# Single-residue replacements in a nanobody against an Hpt domain protein

The target was an Hpt (histidine-containing phosphotransfer) domain-containing protein from a Mollicutes bacterium. Its modelled binding site was mostly helical, with nonpolar side chains set among many acidic ones.

Target sequence, possibly one domain of the protein: MRNVNFLSSKGIDVEKGLELLGDMEMYEEILSDFLDQSSERLDNLSKFKETNDLANYSILVHAIKGDSKYLGFDKLAELAFQHEIESKNNNLEFINDNYNELLKEFKRIIGVIQLYLDQ

Starting nanobody (VHH): EVQLVESGGGVVQPGGSLRLSCVASRIDLSDKIIAWYRQTPGNQRDWLATILGRGRTVYADSVKGRFTVSRDNAKNTVYLQMNSLRPEDTALYYCRDNERKYWGQGTLVTVSS

Every structure and binding outcome described here was computed by a prediction model, and none was measured. Numbering runs sequentially along each chain, without an antibody scheme.

In the starting model, the binder used all three complementarity-determining loops (CDRs) and part of its framework. Framework W47 lay against target D23, E25, M26 and E29, while framework K64 formed a salt bridge with E29. Each mutant was made from, and compared with, the best design so far, called the working design.

## Mutant 1: V58F

The model's prediction for V58F was greatly impaired binding. In CDR2, V58 had rested against target E29 and I30, whereas the mutant had no reliable bound arrangement. A phenyl ring may have been too bulky for that spot, and valine stayed.

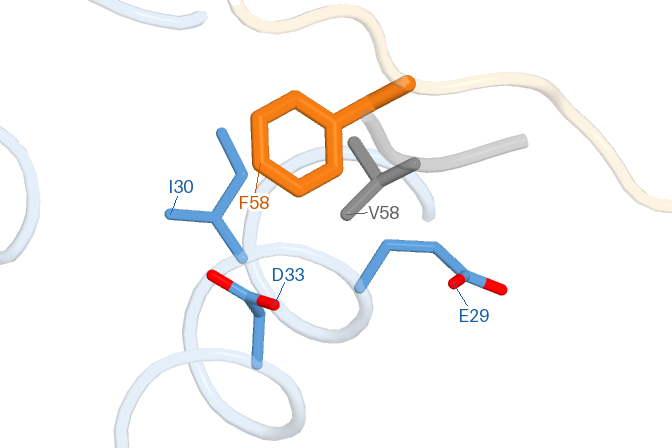
V58F is shown with the old side chain in gray, the new one in orange, and target E29, I30 and D33 in blue. Dashes in these pictures mark polar contacts in a single prediction; the text counts only contacts that most of the models share.

## Mutant 2: I33E

When I33E was applied, binding was predicted to weaken sharply. I33, in CDR1, had packed against target Y70, but the mutant could not be placed with confidence. Glutamate probably made a poor partner for an aromatic ring on an already acidic surface, and it was dropped.

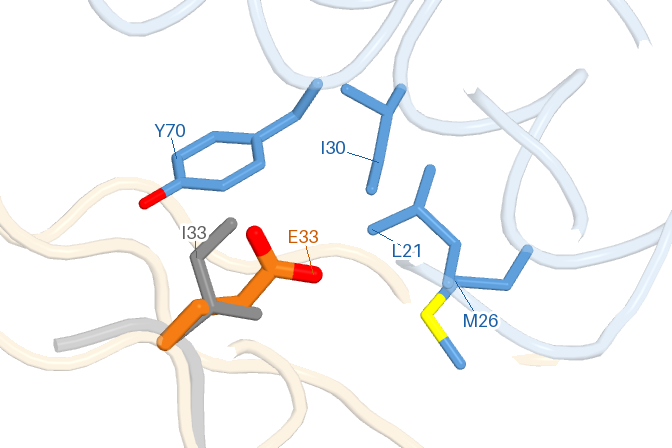
I33E is overlaid on the earlier design's pose, with target L21, M26, I30 and Y70.

## Mutant 3: R96S

With R96S, the binder was expected to grip the target far less well. R96, in CDR3, had only grazed target L20 and L21, and the mutant's placement was uncertain, so the contacts did not explain the loss. Arginine, which was kept, may have supported the loop or supplied useful positive charge.

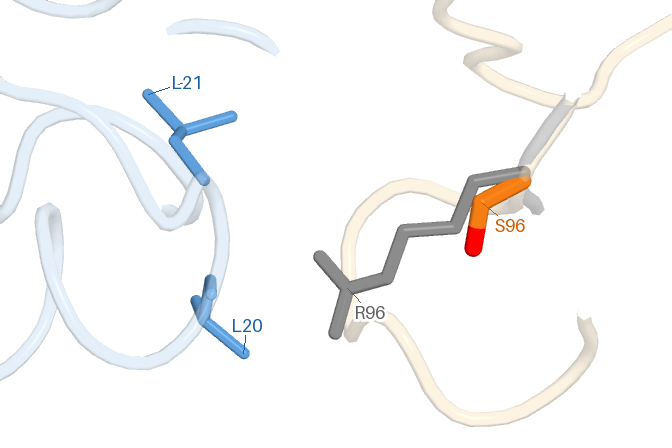
R96S is overlaid on the earlier pose beside target L20 and L21.

## Mutant 4: V58Y

Introducing V58Y brought a steep decline in predicted binding. Valine's contacts with target E29 and I30 gave way to a poorly defined complex. As with phenylalanine, ring size was a plausible cause, and the replacement was discarded.

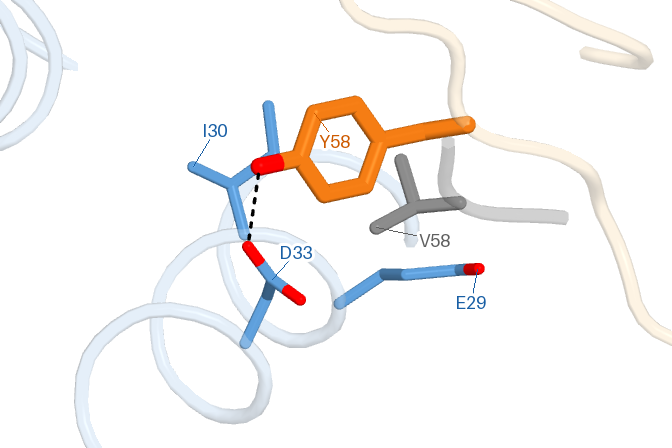
V58Y is shown with target E29, I30 and D33.

## Mutant 5: N98D

As a result of N98D, computed affinity fell greatly. N98, in CDR3, had hydrogen-bonded to the backbone of target L21, and no dependable contacts emerged for the mutant. Aspartate has nearly the same shape, so negative charge beside a nonpolar patch was a likely problem. The working design was unchanged.

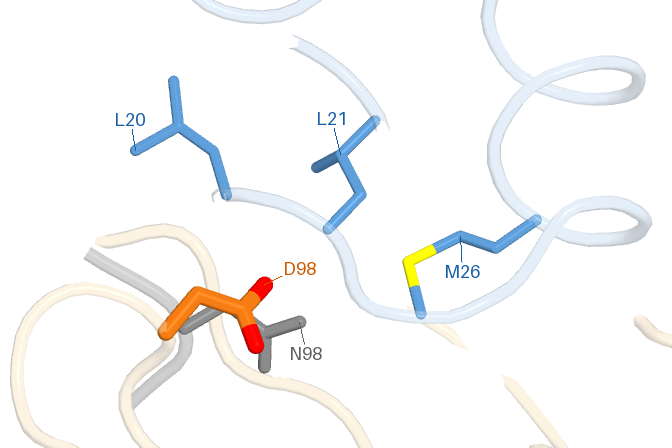
N98D is superimposed on the earlier pose, with target L20, L21 and M26.

## Mutant 6: L52A

For L52A, the model predicted severely impaired binding. L52, in CDR2, had leaned on target I30, and the mutant found no convincing placement. Alanine's lone methyl group was probably too short to preserve that packing, and leucine remained.

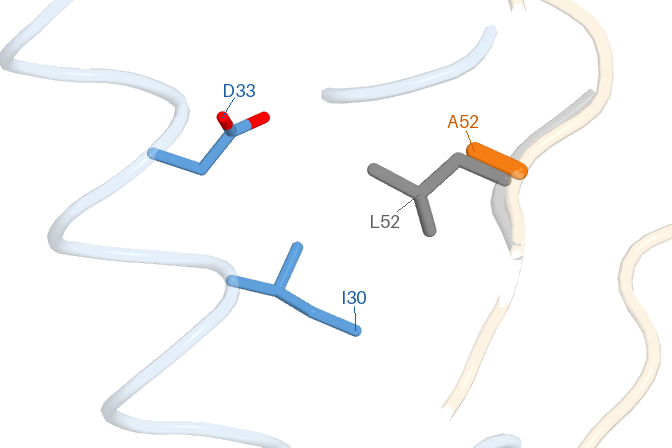
L52A is overlaid on the earlier pose near target I30 and D33.

## Mutant 7: K101H

Once K101H was applied, modelled binding weakened. K101, in CDR3, had formed a salt bridge with target E19, which histidine only brushed. Being shorter and mostly uncharged at neutral pH, histidine presumably offered less reach and attraction. It was not adopted.

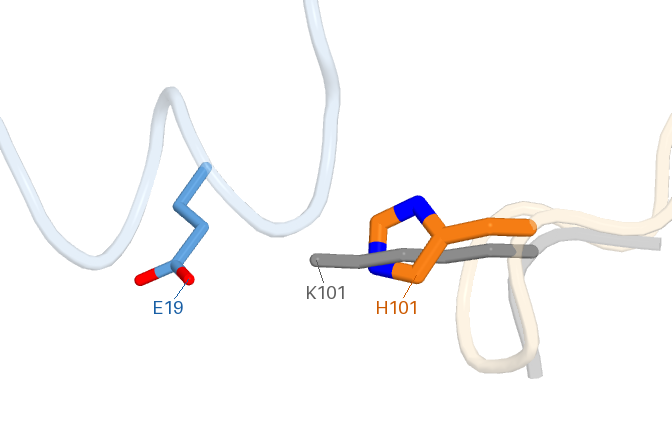
K101H is shown beside target E19.

## Mutant 8: K101Y

With K101Y, the binder's predicted grip was far worse. Tyrosine could not reproduce the charge pairing with target E19, and this time the whole bound arrangement was uncertain. Both results at this position suggested a preference for the long, positive lysine, which stayed.

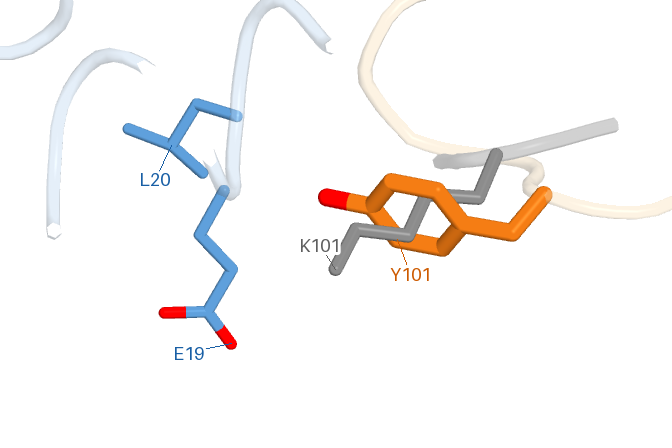
K101Y is superimposed on the earlier pose, with target E19 and L20.

## Mutant 9: L52F

Introducing L52F gave a large drop in computed binding. No trustworthy interface replaced the one in which leucine met target I30. Since alanine had also fared badly, the position seemed to need a particular size and shape as well as nonpolar character. Leucine was retained.

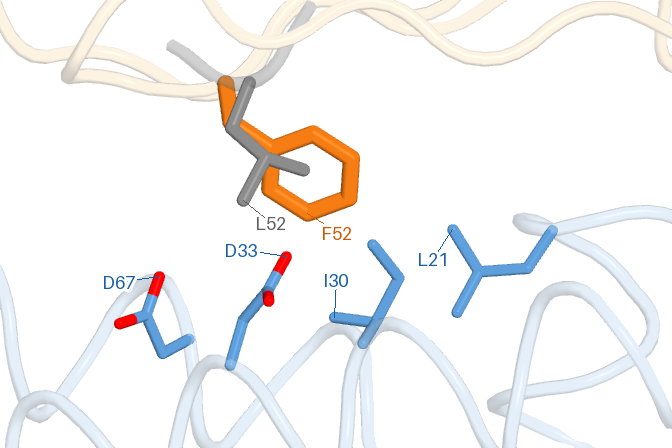
L52F is shown among target L21, I30, D33 and D67.

## Mutant 10: T50N

Following T50N, predicted affinity decreased sharply. T50, in CDR2, had sat against target M26, while the mutant's contacts could not be assigned reliably. Exchanging threonine's branched, methyl-bearing side chain for a polar amide may have spoiled the fit with methionine. Threonine stayed.

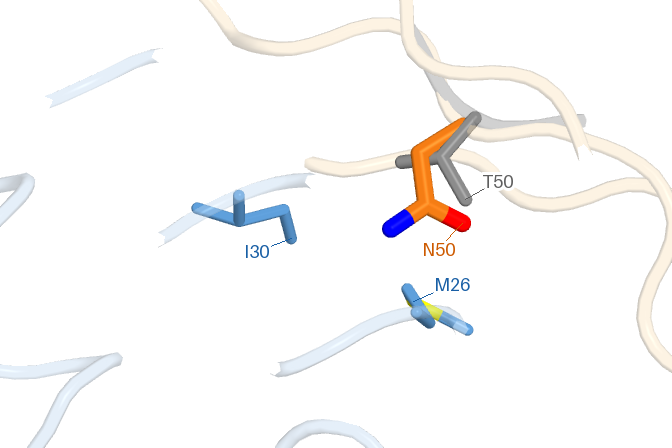
T50N is overlaid on the earlier pose beside target M26 and I30.

## Mutant 11: R56Y

The model's output for R56Y was much poorer binding. R56, in CDR2, had touched target D33 and Q37 and formed a salt bridge with D33, but the mutant had no well-defined position on the target. Losing a positive charge opposite an acid was a reasonable explanation, and the starting nanobody remained the working design.

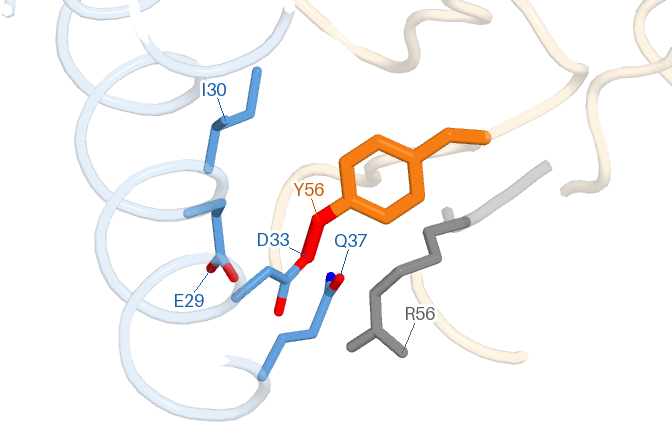
R56Y is shown with target E29, I30, D33 and Q37.

## Mutant 12: N98L

When N98L was applied, binding was predicted to strengthen. This CDR3 position gave up its hydrogen bond to the backbone of target L21 and instead packed against L21 and M26. Together with the aspartate result, this suggested that the patch suited a nonpolar side chain.

The salt bridge between binder K101 and target E19 disappeared too, so that pairing alone probably did not account for lysine's value. N98L entered the working design.

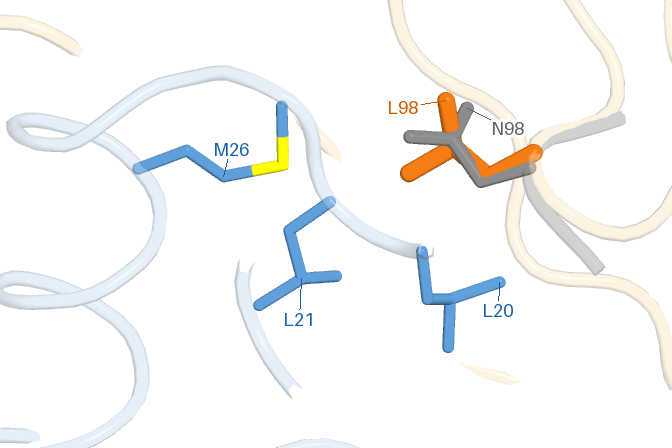
N98L is shown with target L20, L21 and M26.

## Mutant 13: I33L

With I33L, the binder gripped the target better in the model. Leucine in CDR1 met target Y70 just as isoleucine had, so that contact alone did not explain the gain. Elsewhere, binder R56 acquired a salt bridge with target D67 while coming near the like-charged R41, and binder L98 lost its packing against target L21.

Moving a branch along the side chain may have let the interface settle differently. I33L was carried forward alongside N98L.

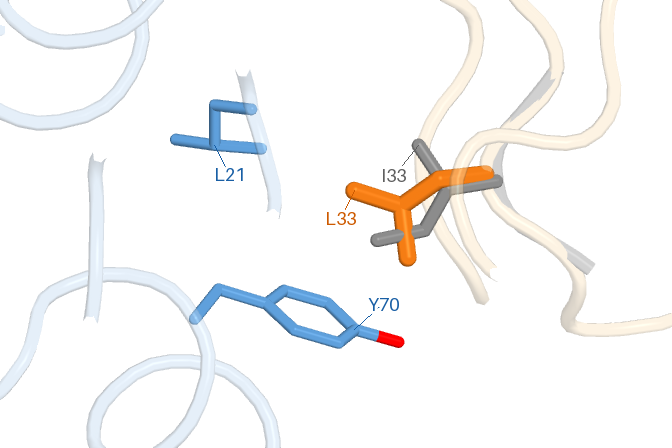
I33L is shown beside target L21 and Y70.

## Mutant 14: R54D

Introducing R54D yielded an improvement in predicted binding. In the working design, R54 of CDR2 had rested against target A63, whereas aspartate made no consistent target contact. Binder L33 gained packing against target L20, and the backbone of binder G53 gained a hydrogen bond to target Y70. Binder R56 lost its packing against target D33 but kept their salt bridge.

The benefit therefore appeared indirect, perhaps because removing a long side chain let CDR2 sit more favorably. R54D joined the working design.

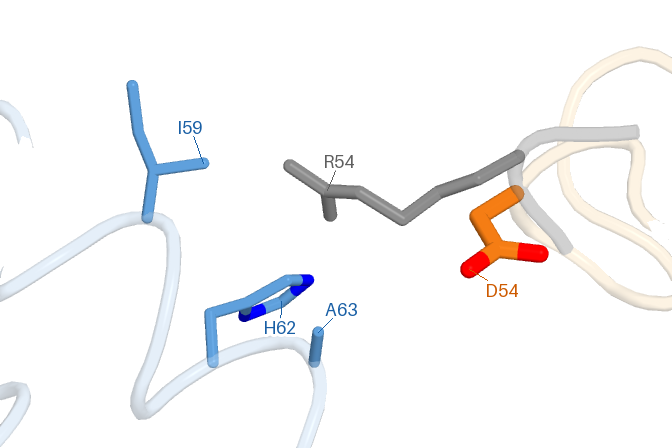
R54D is shown with target I59, H62 and A63.

## Mutant 15: V58T

As a result of V58T, modelled affinity dropped steeply. Valine had still been packed against target E29 and I30, and the mutant could not be positioned reliably. Threonine is about the same size but has a hydroxyl in place of a methyl, which suggested that nonpolar character mattered here as well as size. Valine was kept.

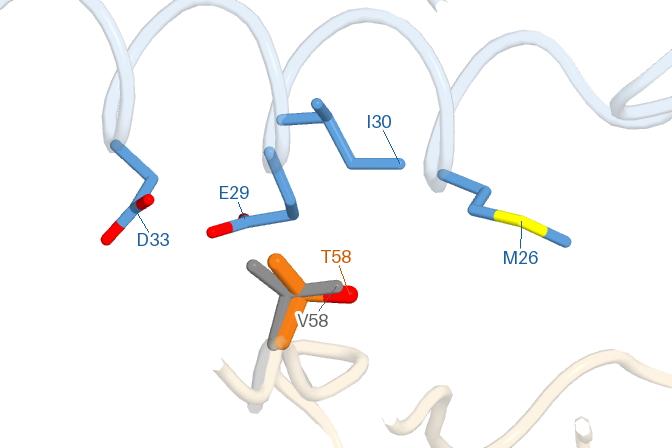
V58T is overlaid on the earlier pose, with target M26, E29, I30 and D33.

## Mutant 16: V58Y

For V58Y, now made in the updated working design, the model again predicted greatly impaired binding. Tyrosine kept valine's contacts with target E29 and I30 and added packing and a hydrogen bond with D33. However, binder L52 lost contact with target I30, and binder G53 lost its hydrogen bond to target Y70. The larger ring apparently gained its contacts at its neighbors' expense, and it was not kept.

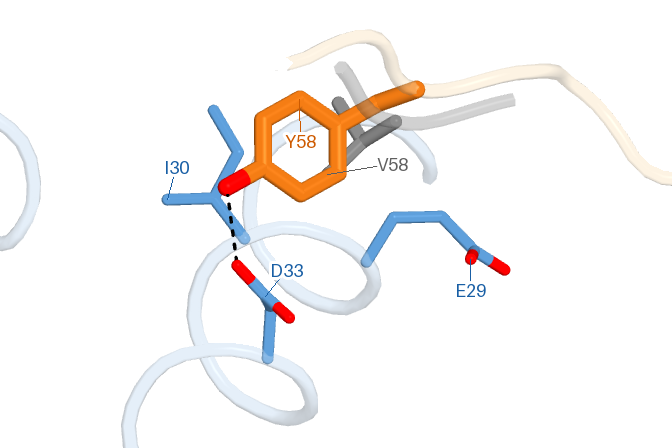
V58Y is shown beside target E29, I30 and D33.

## The final design

The best design overall carried I33L, R54D and N98L. It was predicted to bind far better than the starting nanobody, and its interface was modelled with confidence.

Final sequence: EVQLVESGGGVVQPGGSLRLSCVASRIDLSDKLIAWYRQTPGNQRDWLATILGDGRTVYADSVKGRFTVSRDNAKNTVYLQMNSLRPEDTALYYCRDLERKYWGQGTLVTVSS

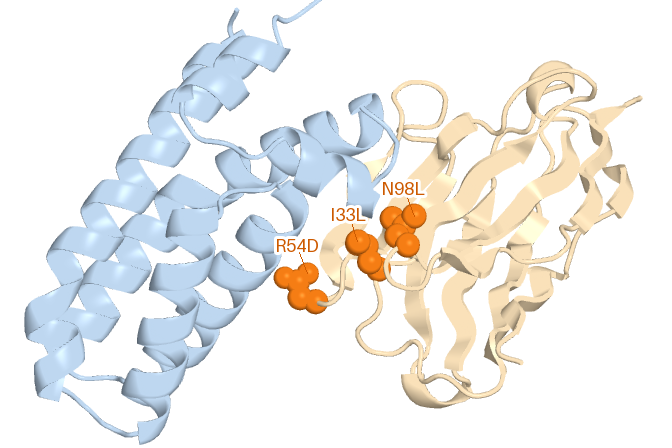
The whole final complex is shown with the target in pale blue, the binder in pale orange, and the side chains changed by I33L, R54D and N98L as orange spheres.

## What this target wants from a binder

The predictions favored closely fitted aliphatic side chains over the target's nonpolar residues. Binder L33 covered target L20 and Y70, L52 met I30 and Y70, V58 met E29 and I30, and L98 met M26. Binder T50 also packed against M26, where threonine did far better than asparagine. Framework W47 contacted the same region, though it was never varied.

Around that core, the predictions favored long, positive side chains facing the target's acids. Binder R56 paired with target D33 and D67, the untested K64 paired with E29, and K101 ended up hydrogen-bonded to the backbone of E19. Arginine was also preferred to serine at binder position 96, despite little direct contact. At position 54, however, aspartate did better than arginine, with neighboring G53 bonding to target Y70.

The replacements to avoid, according to the predictions, were acids at binder positions 33 and 98, aromatic rings at 52, 56, 58 and 101, alanine at 52, and polar threonine at 58. A new contact at one position was best judged together with what the rest of the interface gained or lost.